Shaping a minibinder against RsmD

This site on the 16S rRNA methyltransferase RsmD poses a problem of mixed chemistry. A helix, nearby strands and loops place acidic and basic side chains beside small polar groups and hydrophobic carbon. Covering the carbon is generally favorable, but taking water away from a charged or polar group has a cost, and a binder has to strike a balance across the whole surface.

The target sequence is: MSRIIAGTAGGTSLTSVPGTGTRPTTDRVKEALFSRLESYDVLSGARVLDLFAGSGALGVESASRGAVSVDLVELADKAAGTCKQNAKLINDAAGRSVVNVHRAKADTYLLRVPADVTWDVVFLDPPYDLDEEDLNSVLRALPRHLAEGAVVVLERSTRSPEPVWPAGMERFSERKYGETTLWFAEPAQADGAEADDHDAGDAQAEGAS

The starting minibinder, 71 residues long, is: MIEVKELNQFSDEVYRLVDYLNRKFGKMRFFYDPDTGLFYVSRTGDPNNTYEYEDEEDFLEYLQFAARRAR

Co-folded model of the target and the binder:
């Protein structure tokens, strides 16, 4: 019973993944999430990645709200099939392949992606049974693929700990909605107090500072 | 709604960032409504086209986010 909330495809019904019900509260979390992303002005013209796409709902919502490309990564056969059905709704309306589906494990996908490919918005909504080490492995593969100004959104149970953010990423917000926590992260700034000269980016390697 | 810069009840960092962002972008406006206790940001300056933030901490997070990207 999910649908696209707003944008050019607002009100369009989405196909649910068979055998696992869509949680009714995810529509409220999705609305809150996308309201905040729009306030950040990061969706228009964005390249979006969803590493645990499920039905593809977050990616297709992003496309409806102005993302120019969306990559949905999903390993499970039924969920990847659902992603393709929901991607088709957006792609048919757009007359081009805005939403692309990749049947792959998230960490494997990131390892295969060319080094020069970057995204502006990245979603991670891993299954609750993904252990913390596997999640941290996916997070470690992300920083090289983040565009300047990128926003990473990680959805977890409130019972899960804050993830270990790798070098090159840092959290800037945490939001709780019932039993769900949304973690917002971005590319780490170089040590910005290094000099008064603001012309040069500080490309220092991660350090203990 | 009252412009944040016209009040004297928030942390110094809020005012510093509001000043910085106003100078950088020119059309952003930052409001507070004492009846609701909410903060509002207009990227266009139109008080009828705003995004809301629940409290000073939430608002400061937005200001810091926007400032990091204005550099």
């Amino acid at each position: 019973m999910s649908r696209i909330i707003a944008g050019t495809a607002g009100g369009t019904s989405l196909t649910s993944v068979p055998g696992t019900g869509t949680r009714p509260t995810t529509d409220r979390v999705k609305e809150a999430l996308f309201s905040r992303l729009e306030s950040y002005d990061v969706l228009s013209g964005a390249r979006v990645l969803d590493l645990f796409a499920g039905s593809g709902a977050l990616g297709v919502e992003s496309a409806s709200r102005g993302a120019v490309s969306v990559d949905l990564v999903e390993l499970a056969d039924k969920a990847a099939g659902t992603c393709k059905q929901n991607a088709k709704l957006i792609n048919d309306a757009a007359g081009r392949s805005v939403v692309n589906v990749h049947r792959a494990k998230a960490d494997t996908y990131l390892l295969r992606v060319p080094a020069d490919v970057t995204w502006d918005v990245v979603f991670l909504d891993p299954p609750y049974d993904l252990d913390e080490e596997d999640l941290n492995s996916v997070l470690r593969a992300l920083p090289r693929h983040l565009a300047e100004g990128a926003v990473v959104v990680l959805e977890r149970s409130t019972r899960s700990p804050e993830p270990v953010w790798p070098a090159g990423m840092e959290r800037f917000s945490e939001r709780k909605y019932g039993e769900t926590t949304l973690w917002f992260a971005e590319p780490a700034q170089a040590d910005g107090a290094e000099a008064d000269d603001h012309d040069a980016g500080d490309a220092q390697a991660e350090g203990a500072s | 709604m009252i412009e944040v810069k016209e009040l004297n009840q928030f942390s110094d960092e809020v005012y510093r960032l509001v000043d910085y962002l106003n100078r950088k972008f020119g059309k952003m406006r930052f409001f507070y409504d004492p009846d609701t206790g909410l903060f509002y940001v207009s990227r266009t300056g139109d008080p009828n086209n705003t995004y809301e933030y629940e409290d000073e901490e939430d608002f400061l997070e937005y200001l810091q986010f926007a400032a990091r990207r204005a550099r």

Every structure and every verdict on binding here comes from computation, with no experiment behind it. Each trial makes one change to the reference, meaning the best design so far, and is compared with it.

In the starting model, the binder's second helix presents D58, E61, Y62, F65, R68 and R69 to the target. Its third strand lays Y51 and Y53 against the target's helix, while R43 reaches from a binder loop toward target D41.

Trial 1, Y20->W in the binder's first helix, ranks far worse. Y20 has no steady contact with the target, yet with tryptophan the binder cannot be placed with confidence. The larger ring may disturb the binder's own fold, though the contacts offer no explanation.

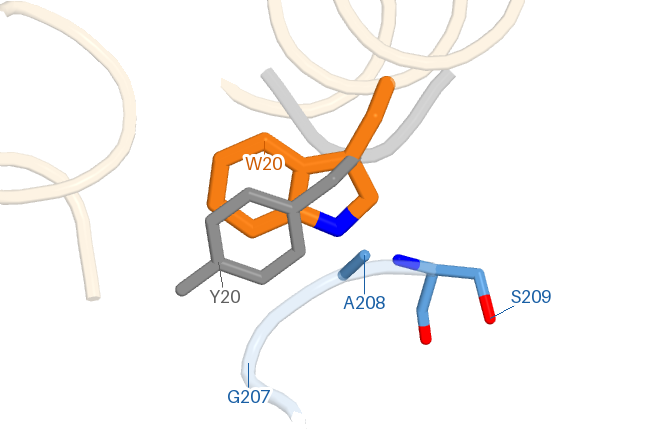
Y20->W, with the old side chain in gray, the new one in orange, and target G207, A208 and S209 in blue. Only one of the repeated predictions is pictured each time, with dashes for its possible hydrogen bonds; a bond that most other predictions lack is treated as absent in the text.

Trial 2 makes the change E52->P in the third strand and outperforms the reference in silico by a wide margin. The glutamate has no lasting partner, and proline only grazes target S35. Nearby, however, binder Y51 now rests on S35, and binder R43 and Y62 settle against target S39, although R43 loses its hydrogen bond to that residue's backbone. Proline restricts the backbone, so it may hold the strand in a shape that seats its neighbors better. This variant becomes the reference.

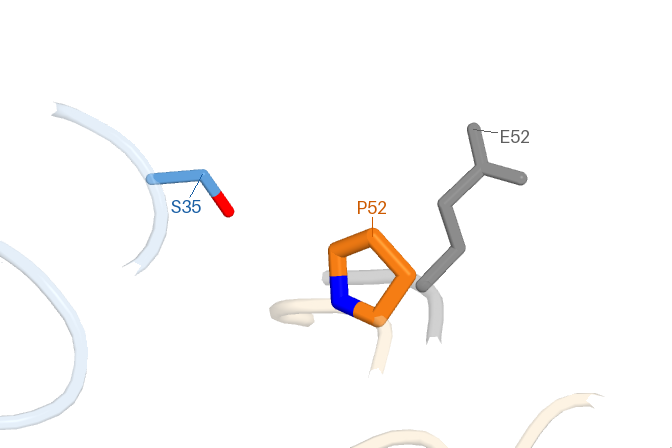
E52->P beside target S35.

In trial 3, F65->V in the second helix ranks worse. Phenylalanine lies across a hydrophobic patch formed by target Y40, V151 and F172. Valine keeps the aromatic partners but loses V151, and the binder shifts. The shorter side chain probably leaves the patch underfilled.

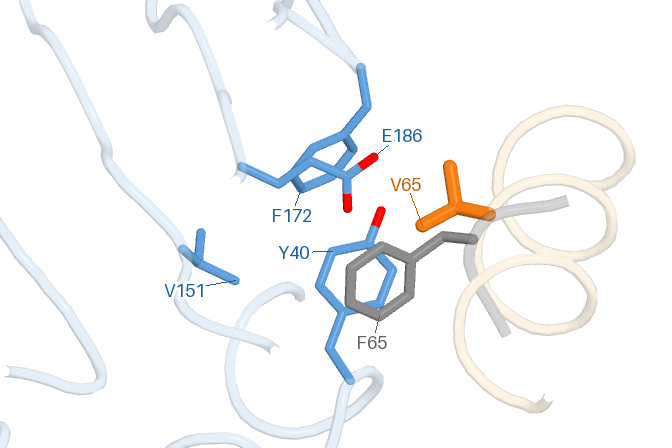
F65->V with target Y40, V151, F172 and E186.

With Y20->F, trial 4 ranks about level with the reference, which stays in place. Neither ring makes steady contact with the target, and the tyrosine hydroxyl appears dispensable. Elsewhere, the salt bridge from binder E61 to target R175 disappears at no evident cost.

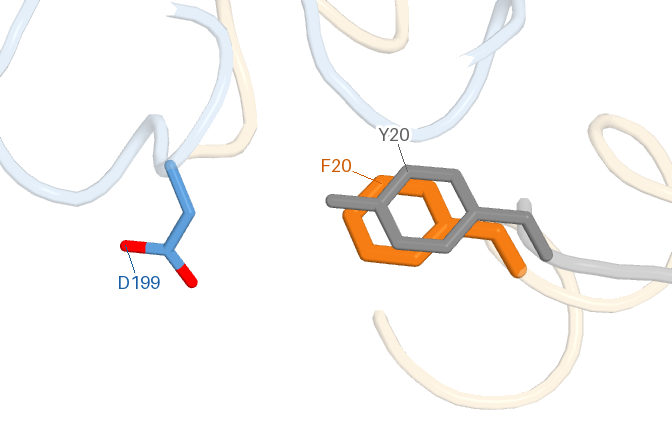
Y20->F with target D199.

Trial 5, Y51->R in the third strand, underperforms badly in silico. Tyrosine lies against target S35, E38 and S39, whereas the arginine variant has no reliable placement. Arginine could in principle pair with E38, but a flexible, charged chain seems a poor substitute for a flat ring on this helix.

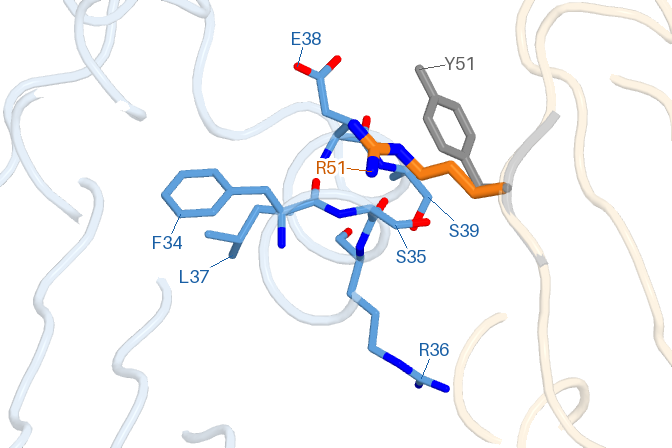
Y51->R laid onto the reference pose, along target residues F34 to S39.

Trial 6 introduces R68->E in the second helix and ranks far worse. Arginine forms a salt bridge with target E186, and after the change the model finds no convincing arrangement for the complex. Putting one acid opposite another likely turns attraction into repulsion.

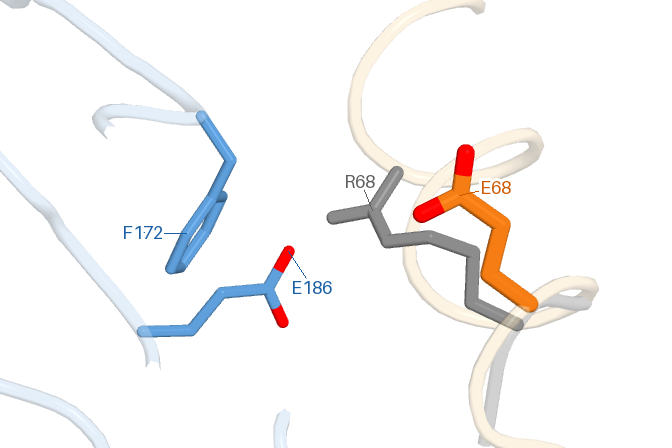
R68->E laid onto the reference pose, with target F172 and E186.

Y51->N, in trial 7, ranks worse. Asparagine hydrogen bonds to target S35 and still touches S39, but gives up the ring's contact with E38. The binder moves, and its E61 loses the salt bridge to target R175. A small polar group apparently recovers only part of what the broad ring provides.

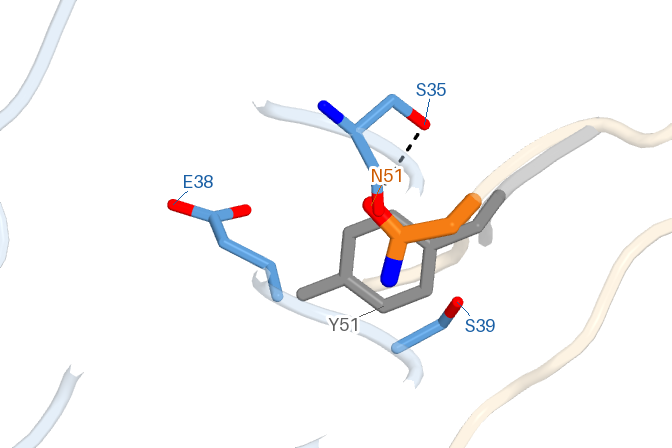
Y51->N with target S35, E38 and S39.

In trial 8, R68->Y underperforms the reference heavily in silico. The variant has no dependable position on the target. Tyrosine is large and can donate a hydrogen bond, but it lacks the positive charge that pairs with target E186, which may be the essential feature here.

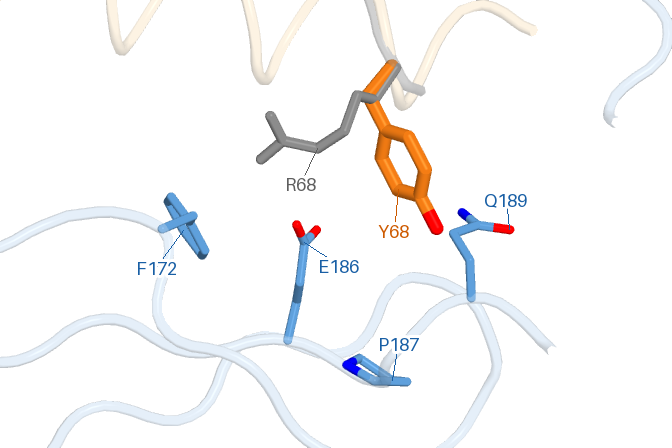
R68->Y laid onto the reference pose, with target F172, E186, P187 and Q189.

Trial 9, N22->E in the first helix, ranks better. Neither residue has a steady partner on the target, so the contacts do not explain the gain. Glutamate generally suits a helix better than asparagine does, and might stabilize the binder itself. The new reference carries E22 along with P52.

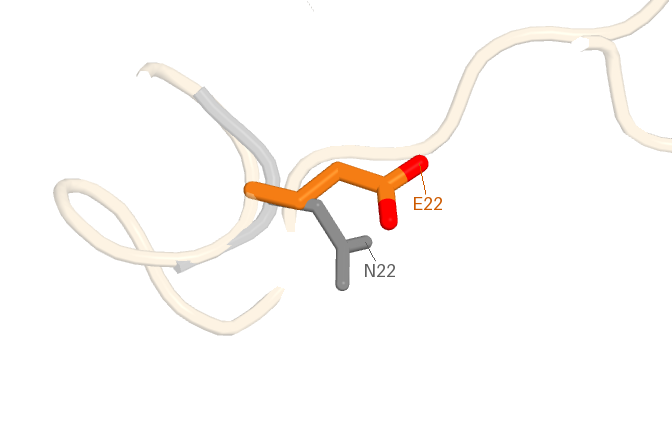
N22->E, with no target residue near enough to be drawn.

The change in trial 10 is E54->K, in a binder loop, and it ranks worse. In the reference, E54 forms a salt bridge with target R175. Lysine puts a positive charge beside that arginine, so the loss plausibly reflects both the missing pair and a new repulsion.

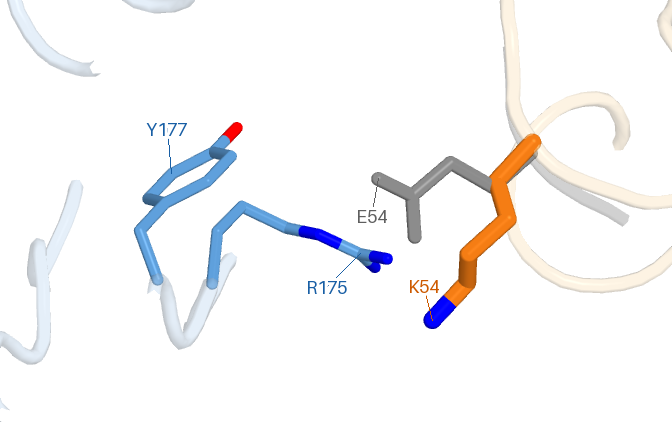
E54->K with target R175 and Y177.

Trial 11, the loop change R43->Y, ranks far worse. Arginine hydrogen bonds to the backbone of target E38, leans on S39 and D41, and forms a salt bridge with D41. Tyrosine engages only S39, through packing and a backbone hydrogen bond. The binder shifts, pulling its Y51 off target S35 and its Y62 off S39. Accommodating the rigid ring may cost contacts well beyond this loop.

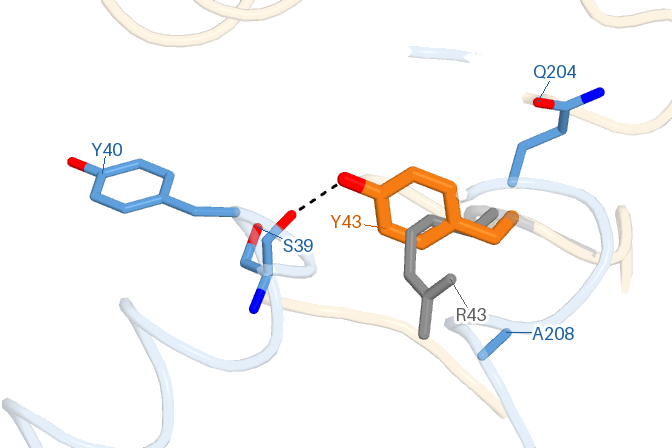
R43->Y with the old binder laid onto the new pose, showing target S39, Y40, Q204 and A208.

F65->L underperforms sharply in silico in trial 12. Like valine, leucine touches target Y40 and F172 but misses V151, and in both variants binder R43 regains its hydrogen bond to the backbone of target S39 without rescuing the result. The patch seems to need the reach and flat shape of phenylalanine. The contacts do not show why leucine costs more than valine.

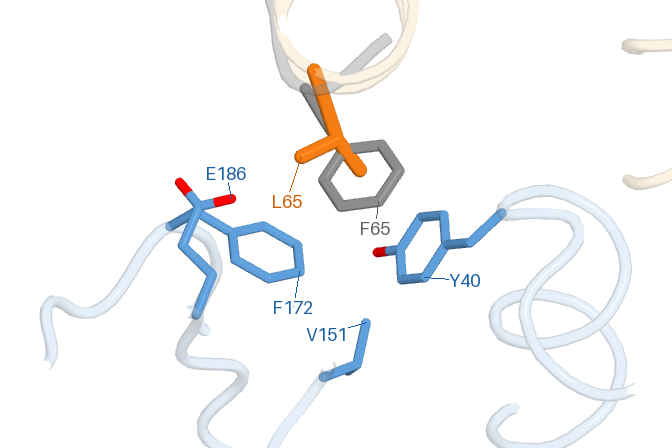
F65->L with target Y40, V151, F172 and E186.

Trial 13 makes the change R69->F in the second helix and ranks far worse. Arginine hydrogen bonds to the backbone of target G149 and A150, rests against G149 and pairs with E186. Phenylalanine can supply neither the hydrogen bonds nor the charge, which probably explains why no trustworthy complex emerges.

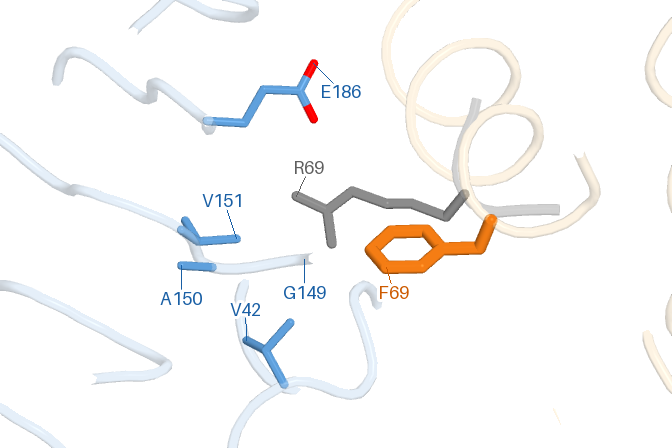
R69->F laid onto the reference pose, with target V42, G149, A150, V151 and E186.

In trial 14, Y62->T in the same helix ranks far worse. Tyrosine sits against target S39 and Y40 and hydrogen bonds to the S39 backbone. Threonine keeps Y40 but turns to target R36, touching it and forming a hydrogen bond. The binder repositions and picks up other contacts, while its R43 and Y51 lose their packing against target S39, and its Y53 leaves R36. The long aromatic side chain may help keep the whole face aligned.

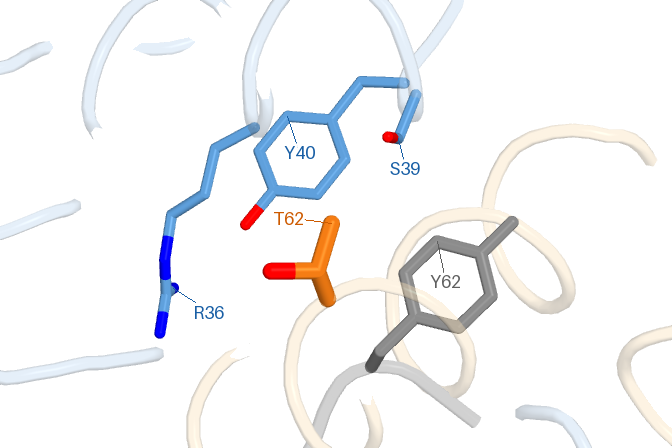
Y62->T with target R36, S39 and Y40.

Trial 15, R68->H, underperforms by a large margin in silico. The salt bridge to target E186 dwindles to a glancing contact. Histidine is shorter than arginine and mostly uncharged at neutral pH. Together with glutamate and tyrosine at this position, it suggests a need for positive charge on a long side chain.

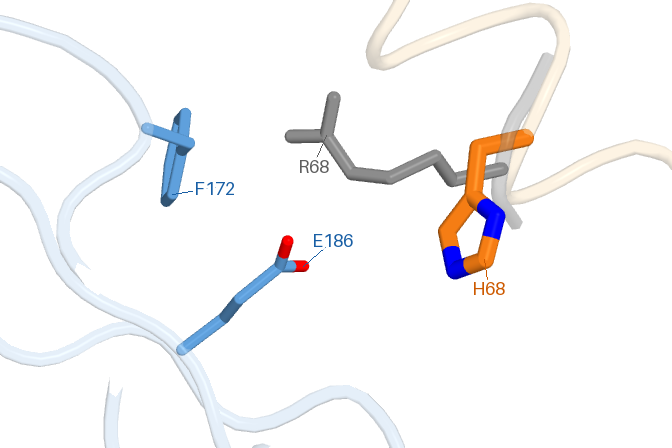
R68->H with target F172 and E186.

In trial 16, R43->L outperforms the reference in silico and is carried forward. Leucine gives up the salt bridge to target D41 and the hydrogen bond to the E38 backbone, yet stays snug against S39 and D41. Arginine's polar contacts may barely repay the cost of shedding water and ordering a long chain. Since tyrosine loses D41 and shifts the binder, fit appears to matter more here than charge.

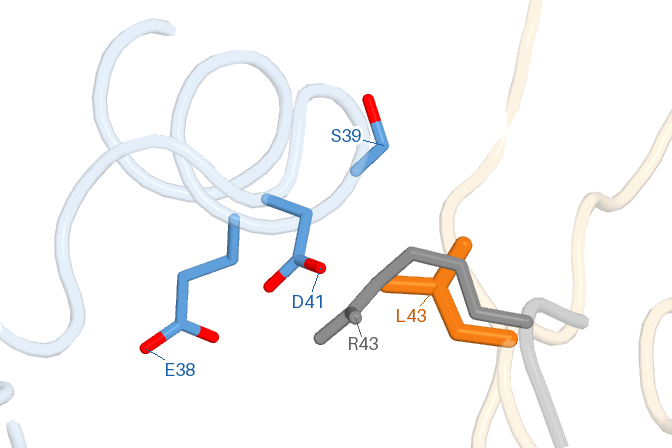
R43->L with target E38, S39 and D41.

The best design of the series combines E52->P, N22->E and R43->L. It ranks far better than the start, and its interface is predicted with confidence.

Its sequence is: MIEVKELNQFSDEVYRLVDYLERKFGKMRFFYDPDTGLFYVSLTGDPNNTYPYEDEEDFLEYLQFAARRAR

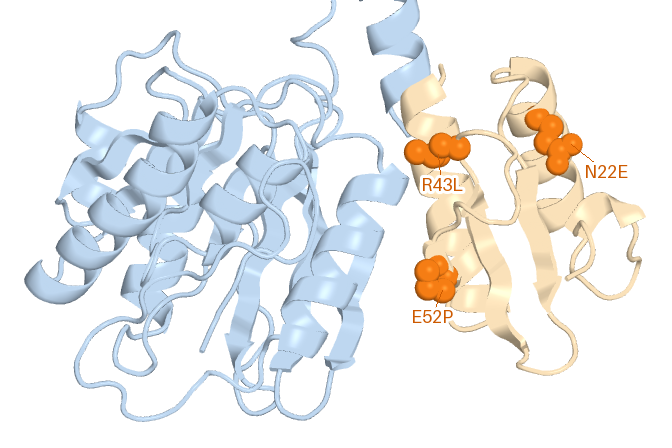
The whole final complex, with the target in pale blue, the binder in pale orange and the side chains that differ from the start as orange spheres.

Against this target, the predictions favor an aromatic center flanked by matched charges. Binder F65 spans target Y40, V151 and F172, while binder Y51 and Y62 cover the helix around target S39. Binder Y53 also contacts that helix, though no trial tests it. On one flank, arginines are preferred at binder positions 68 and 69, both pairing with target E186 and the latter also bonding to the backbone of G149 and A150. On the other, an acid at binder position 54 suits target R175. The untested binder residues D58 and E61 add salt bridges to target R36 and R175 and a hydrogen bond to target S173, respectively.

The predictions also favor leucine at binder position 43, proline at 52 and glutamate at 22, the last two with little or no direct contact. They argue against replacing the central rings with smaller or charged side chains, removing the positive charges facing target E186, placing lysine beside target R175, and introducing tyrosine at binder position 43 or tryptophan at 20.